Biochemist: How does a nanobody grip a surface that mixes greasy side chains with charged ones and stretches of loop backbone? That is the problem on UPF0102 protein ENS81_13935, from a Planctomycetota bacterium.

The target sequence is: MKLSAKARAAEDAAADFLRRRGYKIAQRNFATRLGEIDIVALDDAMVVFVEVKSRSADDFGAPEVAVDKAKRARLRRVAQLFLERHNLTDMPCRFDVIALTRAPSGEGWDIELFQDAF

The starting nanobody is: QVQLQESGGGLVQPGGSLRLSCTASESISRFLNMGWYRQISGKERELVARIYIFIDGTDYSDSVKGRFTITRDNTKNTVYLQMNSLKRGDTAVYYCNALRGRNKILGDIWGQGTQVTVSS

Computed backbone of the complex, before any changes:
């Protein structure tokens, strides 16, 4: 799967933020016929599936991290495929959302992490 | 029941080297990580080195960085700790550890420990 230059920049920033928070990145852009996971990571011993959301610089309202029910179901099926491929089906896992808004200066990102978001 | 068998401990002079081995009784592909902890007399057990199984990742305590190297051989279900430039402060009981999930619950598996003594 291919990302636009803007999407790649947001995902790169998300990965760097997660690393600074102590996550280890396992894989980016895990894609299947059913859909894709933006980032798969480890937070200590927890397998974490991360949805990356970027917002325009003009939208600084309270963060909304909701993922609609259909997308949640799809992401859980894709996550299960990852777990099966890597012999991780017995491990605890969770879904996080990371929201990135372009900083007003146009450089950098305002980043919010929502653990166990769905 | 998974068992971890350690070997390679012993007595060595300062500046010397030892290689510890830890073999699991089942495939290590089922583990999140394996590694080594040590207990220096009178202190709490502390992480020495850890290697992750499904990603390329290792953790080292600051006290051993650059001197110790952890590696794994998946075909032998074994992890190794190469300990170089040993110091008297490395004297401890070294325990192999593996972290495994079972029905979404994490559990530690520990070896019996092997003594490493650095003395002139």
């Amino acid at each position: 799967m291919k990302l636009s230059a803007k999407a790649r920049a947001a995902e790169d920033a998300a990965a760097d933020f997660l690393r600074r928070r102590g996550y280890k990145i396992a894989q980016r852009n895990f894609a299947t016929r059913l859909g894709e996971i933006d980032i798969v990571a480890l937070d200590d011993a927890m397998v974490v599936f991360v949805e990356v959301k970027s917002r325009s610089a003009d939208d600084f309202g309270a963060p909304e991290v909701a993922v609609d029910k259909a997308k949640r179901a799809r992401l859980r099926r894709v996550a299960q495929l990852f777990l099966e491929r890597h012999n991780l089906t017995d491990m605890p896992c969770r879904f996080d959302v990371i929201a990135l808004t372009r900083a007003p200066s146009g450089e950098g990102w305002d980043i919010e992490l929502f653990q166990d978001a769905f | 029941q998974v068992q971890l068998q350690e070997s390679g401990g012993g007595l060595v002079q300062p500046g010397g080297s030892l290689r510890l081995s830890c073999t699991a009784s089942e495939s290590i592909s089922r583990f999140l990580n394996m590694g080594w902890y040590r207990q220096i007399s009178g202190k709490e057990r502390e992480l020495v080195a850890r290697i992750y199984i499904f990603i390329d990742g290792t953790d080292y305590s600051d006290s051993v960085k650059g001197r110790f190297t952890i590696t794994r051989d998946n075909t032998k279900n074994t992890v190794y700790l190469q300990m170089n430039s040993l110091k008297r402060g490395d004297t401890a009981v070294y325990y192999c550890n593996a972290l495994r999930g079972r029905n979404k619950i994490l559990g530690d598996i520990w070896g019996q420990g092997t003594q490493v003594t650095v003395s002139s």

Structural biologist: It has to cover the nonpolar parts without stranding polar groups away from water. All structures and binding outcomes here are computed, not measured. Numbering runs sequentially along each chain, without an antibody scheme.

In the starting model, the binder's Leu32, Tyr52, Phe54 and Ile55 cover a patch that includes the target's Lys24, Ala26, Leu42 and Phe82. The binder's Asp59 pairs with Lys24, while CDR3 meets the target loop from Thr89 to Pro92. Each design is built on and compared with the best so far, the incumbent.

Biochemist: What comes of swapping lysine 104 to glycine, in CDR3?

Structural biologist: Predicted affinity falls. The lysine hydrogen-bonds to the backbone of the target's Thr89 and Met91, pairs backbone to backbone with Asp90 and rests against Pro92. With glycine, no reliable pose emerges, which suggests the side chain helps anchor CDR3.

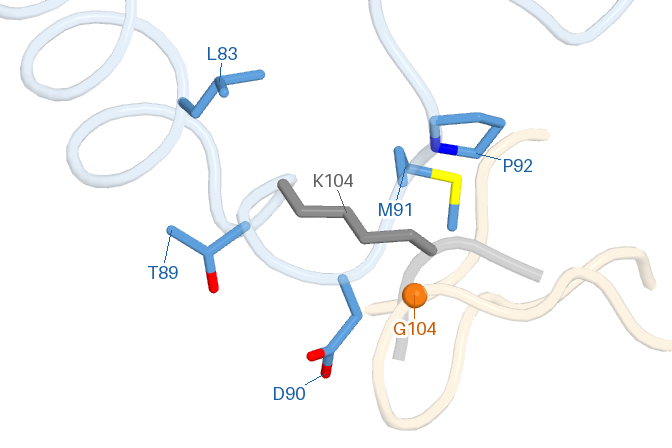
Lysine 104 to glycine near the target's Thr89, Asp90, Met91 and Pro92, with the old side chain gray, the new one orange and target residues blue. Each close-up shows one of several predicted models, with close polar atoms joined by dashes; only those that persist from model to model count as bonds in the text.

Biochemist: And next door, isoleucine 105 to valine?

Structural biologist: Predicted affinity is essentially unchanged. Either side chain only grazes the target's Asp90, so the lost carbon probably does little. Isoleucine stays.

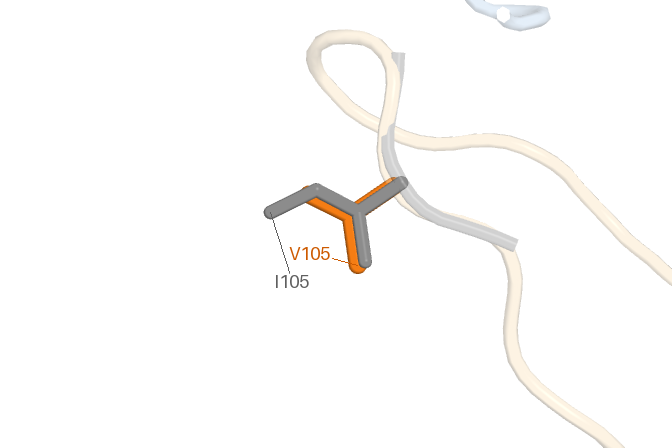
Isoleucine 105 to valine, with no target residue close enough to be drawn.

Biochemist: Suppose isoleucine 105 to valine comes with leucine 32 to proline, in CDR1.

Structural biologist: That design underperforms in silico. Leu32 normally nestles against the target's Leu42, Ala45 and Met91, and the variant cannot be placed with confidence. Since the valine alone is neutral, proline is the likely cause, having less reach and a constrained backbone.

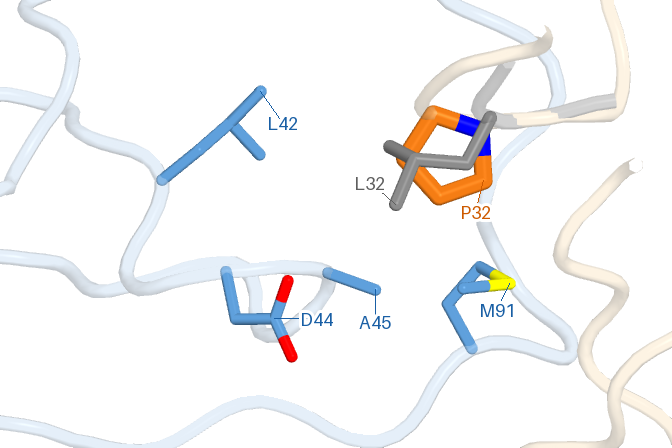
Leucine 32 to proline near the target's Leu42, Ala45 and Met91.

Biochemist: What about isoleucine 55 to methionine, in CDR2?

Structural biologist: Predicted affinity rises sharply, making this the incumbent. Isoleucine lies against the target's Lys24 and Ala26, whereas methionine lies against Ala26 and Leu42. Its flexible, unbranched chain may settle better onto that nonpolar strand surface.

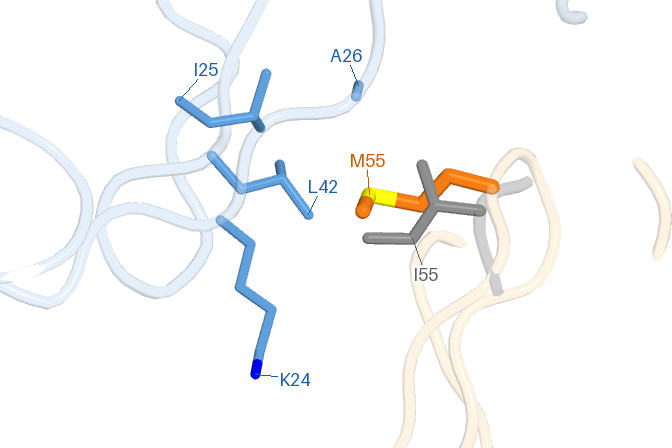
Isoleucine 55 to methionine beside the target's Lys24, Ala26 and Leu42.

Biochemist: How does asparagine 33 to tyrosine fare, in CDR1?

Structural biologist: It outperforms the incumbent in silico, so Tyr33 is carried forward with Met55. Neither asparagine nor tyrosine touches the target consistently, and the contacts do not explain the gain.

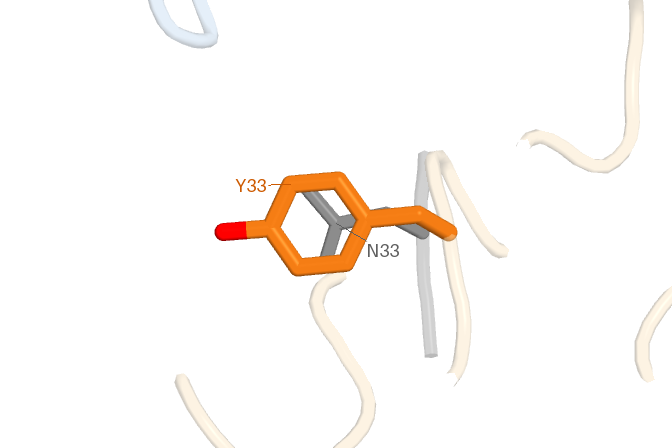
Asparagine 33 to tyrosine, with no target residue near enough to appear.

Biochemist: What does lysine 104 to glycine do on this background?

Structural biologist: Predicted affinity falls steeply. Glycine keeps the backbone pairing with the target's Asp90 but loses the hydrogen bond to Thr89's backbone. Apparently the main chain alone is not enough, and glycine may also loosen the loop.

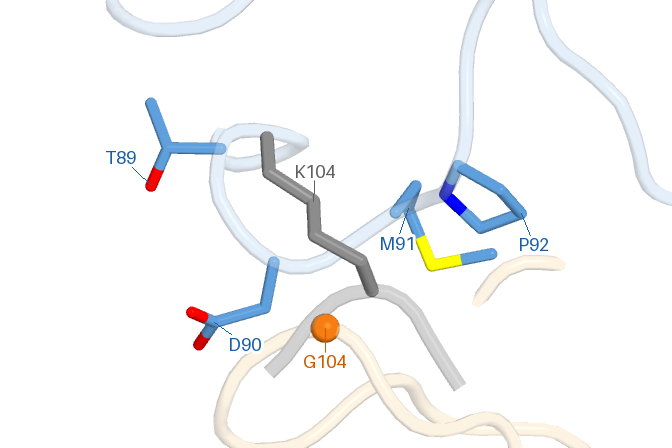
Lysine 104 to glycine alongside the target's Thr89 to Pro92.

Biochemist: Take arginine 100 to valine with arginine 102 to lysine, both in CDR3.

Structural biologist: The pair underperforms badly in silico. Before and after, position 100 just brushes the target's Met91, and position 102 its Asp90. Such faint contacts neither account for the loss nor single out a swap.

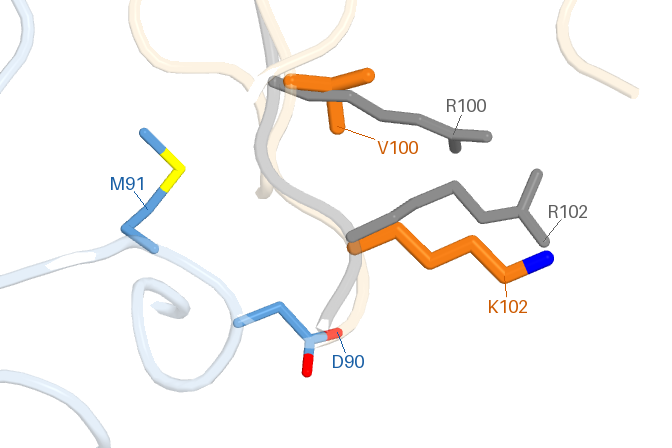
Arginine 100 to valine and arginine 102 to lysine near the target's Asp90 and Met91.

Biochemist: And serine 29 to glycine, in CDR1, with arginine 102 to leucine?

Structural biologist: There is a large fall in predicted affinity. Ser29 only skims the target's His86 and Asn87, and Arg102 its Asp90, yet the variant has no dependable pose. A floppier CDR1 or the loss of positive charge near Asp90 could be responsible.

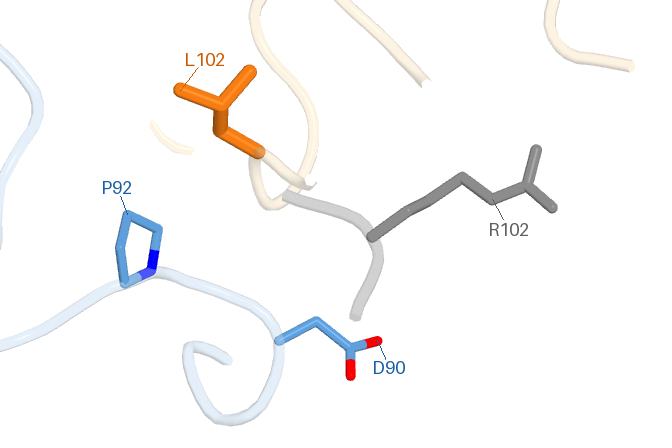
Arginine 102 to leucine, laid onto the earlier design's pose, near the target's Asp90 and Pro92.

Biochemist: What happens with leucine 32 to glutamate plus phenylalanine 54 to methionine, in CDR2?

Structural biologist: Predicted affinity falls a long way, and the pose becomes uncertain. Phe54 spans the target's Ala26, Leu42, Phe82, His86 and Leu88, and methionine lacks its broad, flat ring. Glutamate would put a charge into Leu32's greasy seat. Either could do the damage.

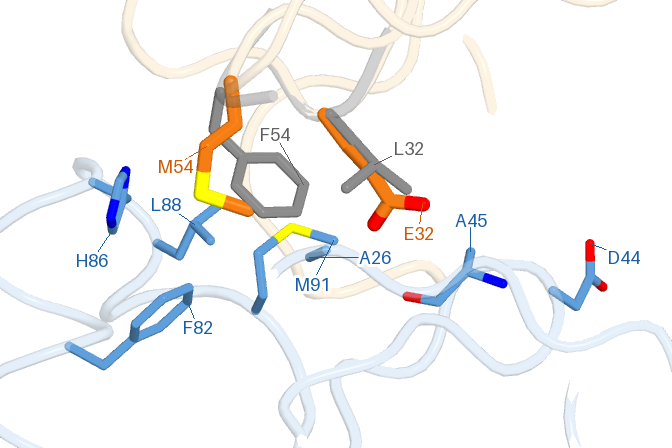
Leucine 32 to glutamate and phenylalanine 54 to methionine, laid onto the earlier pose, with target residues including Ala45, Phe82, Leu88 and Met91.

Biochemist: What of arginine 102 to lysine by itself?

Structural biologist: Predicted affinity holds about level, so the incumbent keeps its arginine. Lysine preserves both the positive charge and the glancing contact with the target's Asp90. That points to valine at 100 as the trouble in the earlier pair.

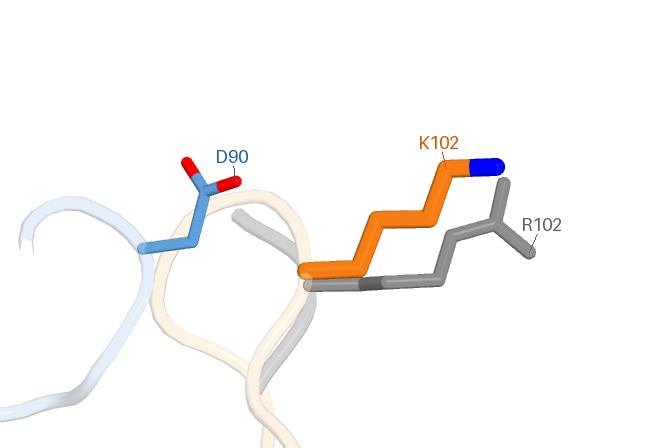
Arginine 102 to lysine beside the target's Asp90.

Biochemist: And arginine 102 to proline?

Structural biologist: This one underperforms heavily in silico. The light touch on the target's Asp90 gives way to a complex that cannot be modelled confidently. Proline removes the charge that lysine preserves, and it may also distort CDR3.

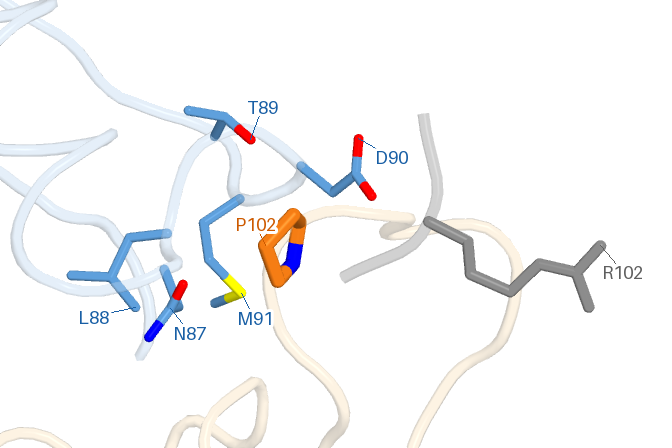
Arginine 102 to proline, overlaid on the earlier pose, near the target's Asn87 to Met91.

Biochemist: Consider arginine 100 to tyrosine with leucine 106 to phenylalanine, also in CDR3.

Structural biologist: Predicted affinity falls markedly. Tyr100, like the arginine, hardly meets the target's Met91. Phe106 keeps leucine's contacts with Met91 and Pro92 but loses Ala45, which the binder's Leu99 picks up. The binder's Leu32 leaves Met91, and Lys104's backbone pairing with Asp90 is replaced by other hydrogen bonds from Asn103 and Lys104. The rings may force a poorer fit, though neither is tested alone.

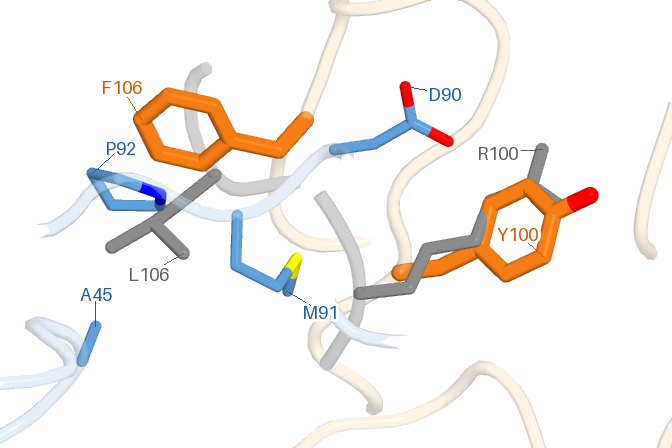
Arginine 100 to tyrosine and leucine 106 to phenylalanine by the target's Ala45, Asp90, Met91 and Pro92.

Biochemist: How about aspartate 59 to tyrosine, at the edge of CDR2?

Structural biologist: In silico it underperforms by a wide margin. Aspartate forms a salt bridge with the target's Lys24, which a neutral ring cannot do, and the variant finds no convincing pose. The charge pair probably helps position CDR2.

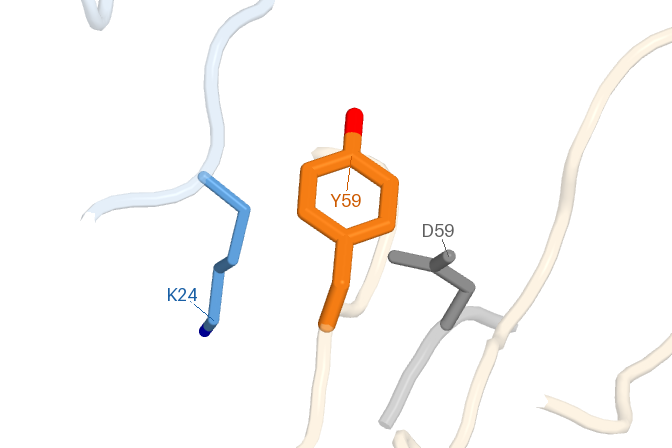
Aspartate 59 to tyrosine next to the target's Lys24.

Biochemist: And tyrosine 52 to phenylalanine, in CDR2?

Structural biologist: Predicted affinity falls. The ring keeps the target's Lys24 and Leu42 and adds Ile25 and Ala26, but the pose shifts. The binder's Tyr33 and Arg50 come against Lys24, while Phe54 leaves Ala26 and Leu42 and the Asp59 salt bridge breaks. The hydroxyl may help hold the original alignment, which extra packing does not make up for.

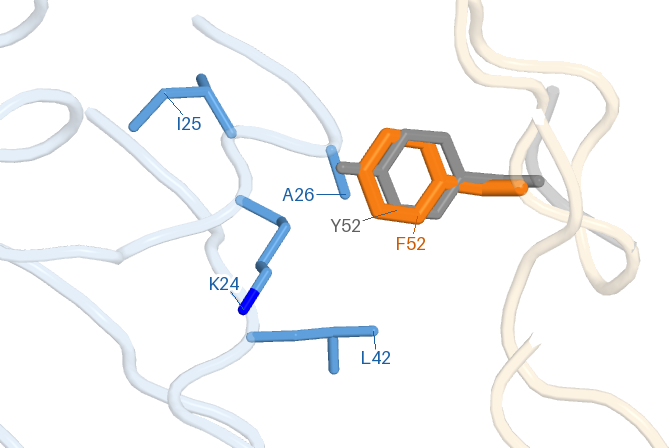
Tyrosine 52 to phenylalanine, with the old binder laid onto the new pose, near the target's Lys24, Ile25, Ala26 and Leu42.

Biochemist: What does asparagine 103 to histidine do in CDR3?

Structural biologist: It brings a steep fall in predicted affinity. Asparagine scarcely reaches the target's Asp90, and histidine yields no trustworthy pose. The contacts offer little explanation, though asparagine may suit the loop's turn.

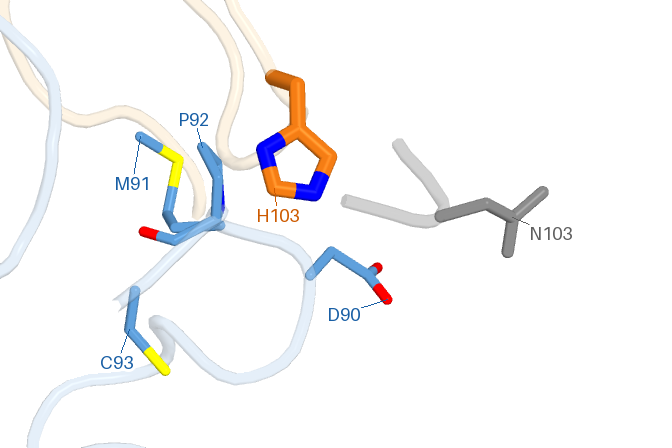
Asparagine 103 to histidine, placed on the earlier pose, near the target's Asp90 to Cys93.

Biochemist: Take methionine 55 to isoleucine together with leucine 106 to alanine.

Structural biologist: The design underperforms severely in silico. Isoleucine keeps the target's Ala26 but trades Leu42 for His86, and alanine loses leucine's hold on Ala45, Met91 and Pro92. The binder shifts, losing Asp59's salt bridge and Lys104's hydrogen bonds, and its Arg50 approaches the like-charged target Lys24. Undoing the favorable methionine probably contributes, so alanine's share is unclear.

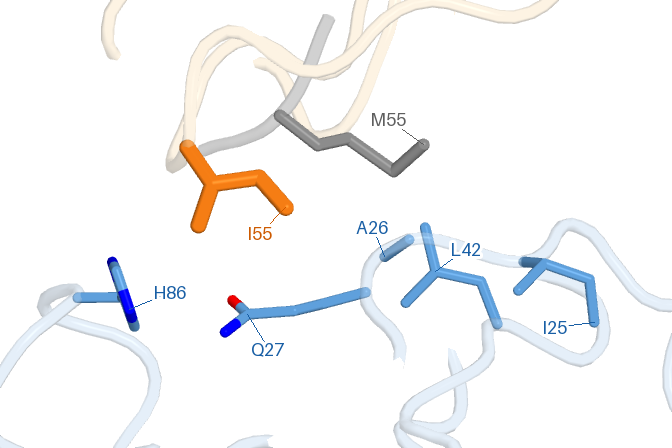
Methionine 55 to isoleucine near the target's Ala26, Leu42 and His86.

Biochemist: And asparagine 103 to glutamate?

Structural biologist: Predicted affinity falls far below the incumbent's. Asparagine's marginal contact with the target's Asp90 again gives way to an unresolved pose. Charge repulsion is possible, but histidine fares badly too, so loop shape may be the shared cause.

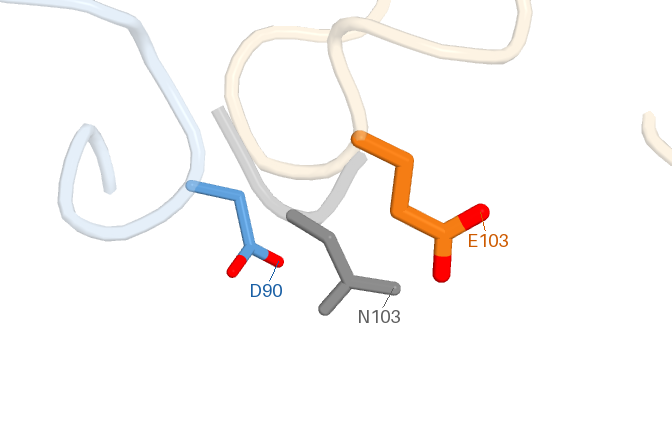
Asparagine 103 to glutamate, superposed on the earlier pose, beside the target's Asp90.

Biochemist: What about glycine 57 to serine, in CDR2, with leucine 106 to valine?

Structural biologist: Predicted affinity rises, and both swaps enter the incumbent. Glycine has no steady contact, whereas serine hydrogen-bonds to the target's Lys24. Valine retains leucine's contacts with Ala45, Met91 and Pro92, and the binder's Leu99 now reaches Ala45. The new bond or snugger packing could explain the gain, but neither swap is isolated.

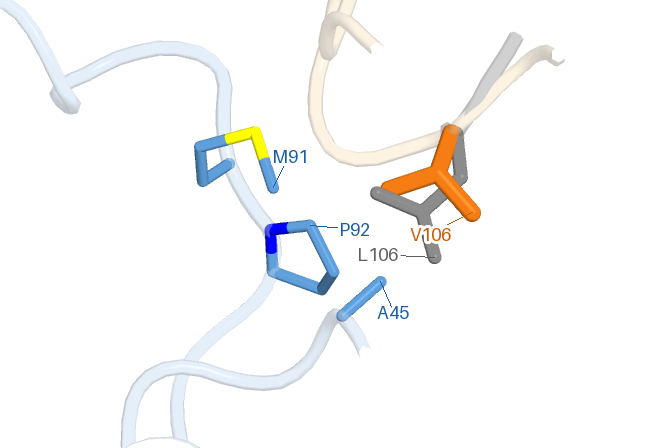
Leucine 106 to valine against the target's Ala45, Met91 and Pro92.

Biochemist: Which design comes out on top?

Structural biologist: That one, carrying Tyr33, Met55, Ser57 and Val106. Its predicted affinity is far above the starting nanobody's, and its interface is modelled with confidence.

Its sequence is: QVQLQESGGGLVQPGGSLRLSCTASESISRFLYMGWYRQISGKERELVARIYIFMDSTDYSDSVKGRFTITRDNTKNTVYLQMNSLKRGDTAVYYCNALRGRNKIVGDIWGQGTQVTVSS

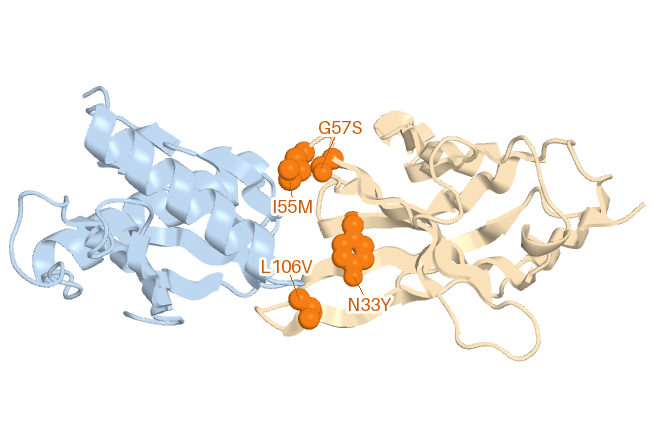
The whole final complex, with the target pale blue, the binder pale orange and side chains that differ from the start as orange spheres.

Biochemist: So what does this target want from a binder?

Structural biologist: The predictions favor nonpolar cover with polar anchors on either side. On the binder, that means leucine at 32 against the target's Leu42, Ala45 and Met91, tyrosine at 52 over Lys24 and Leu42, phenylalanine at 54 reaching the helix at Phe82 and His86, and flexible methionine at 55 on Ala26. A mid-sized aliphatic residue at 106 covers Ala45, Met91 and Pro92. For anchors, the binder's Asp59 and Ser57 meet the target's Lys24, and its Lys104 holds the backbone at Thr89 and Asp90.

They also favor Tyr33, Arg100, Asn103 and a positive charge at 102, despite little direct contact. They disfavor removing the Lys104 side chain, Asp59's charge or Tyr52's hydroxyl, and putting proline at 32 or 102. On the weaker evidence of paired swaps, avoid a charge at 32, losing the ring at 54, and either a ring or a tiny side chain at 106.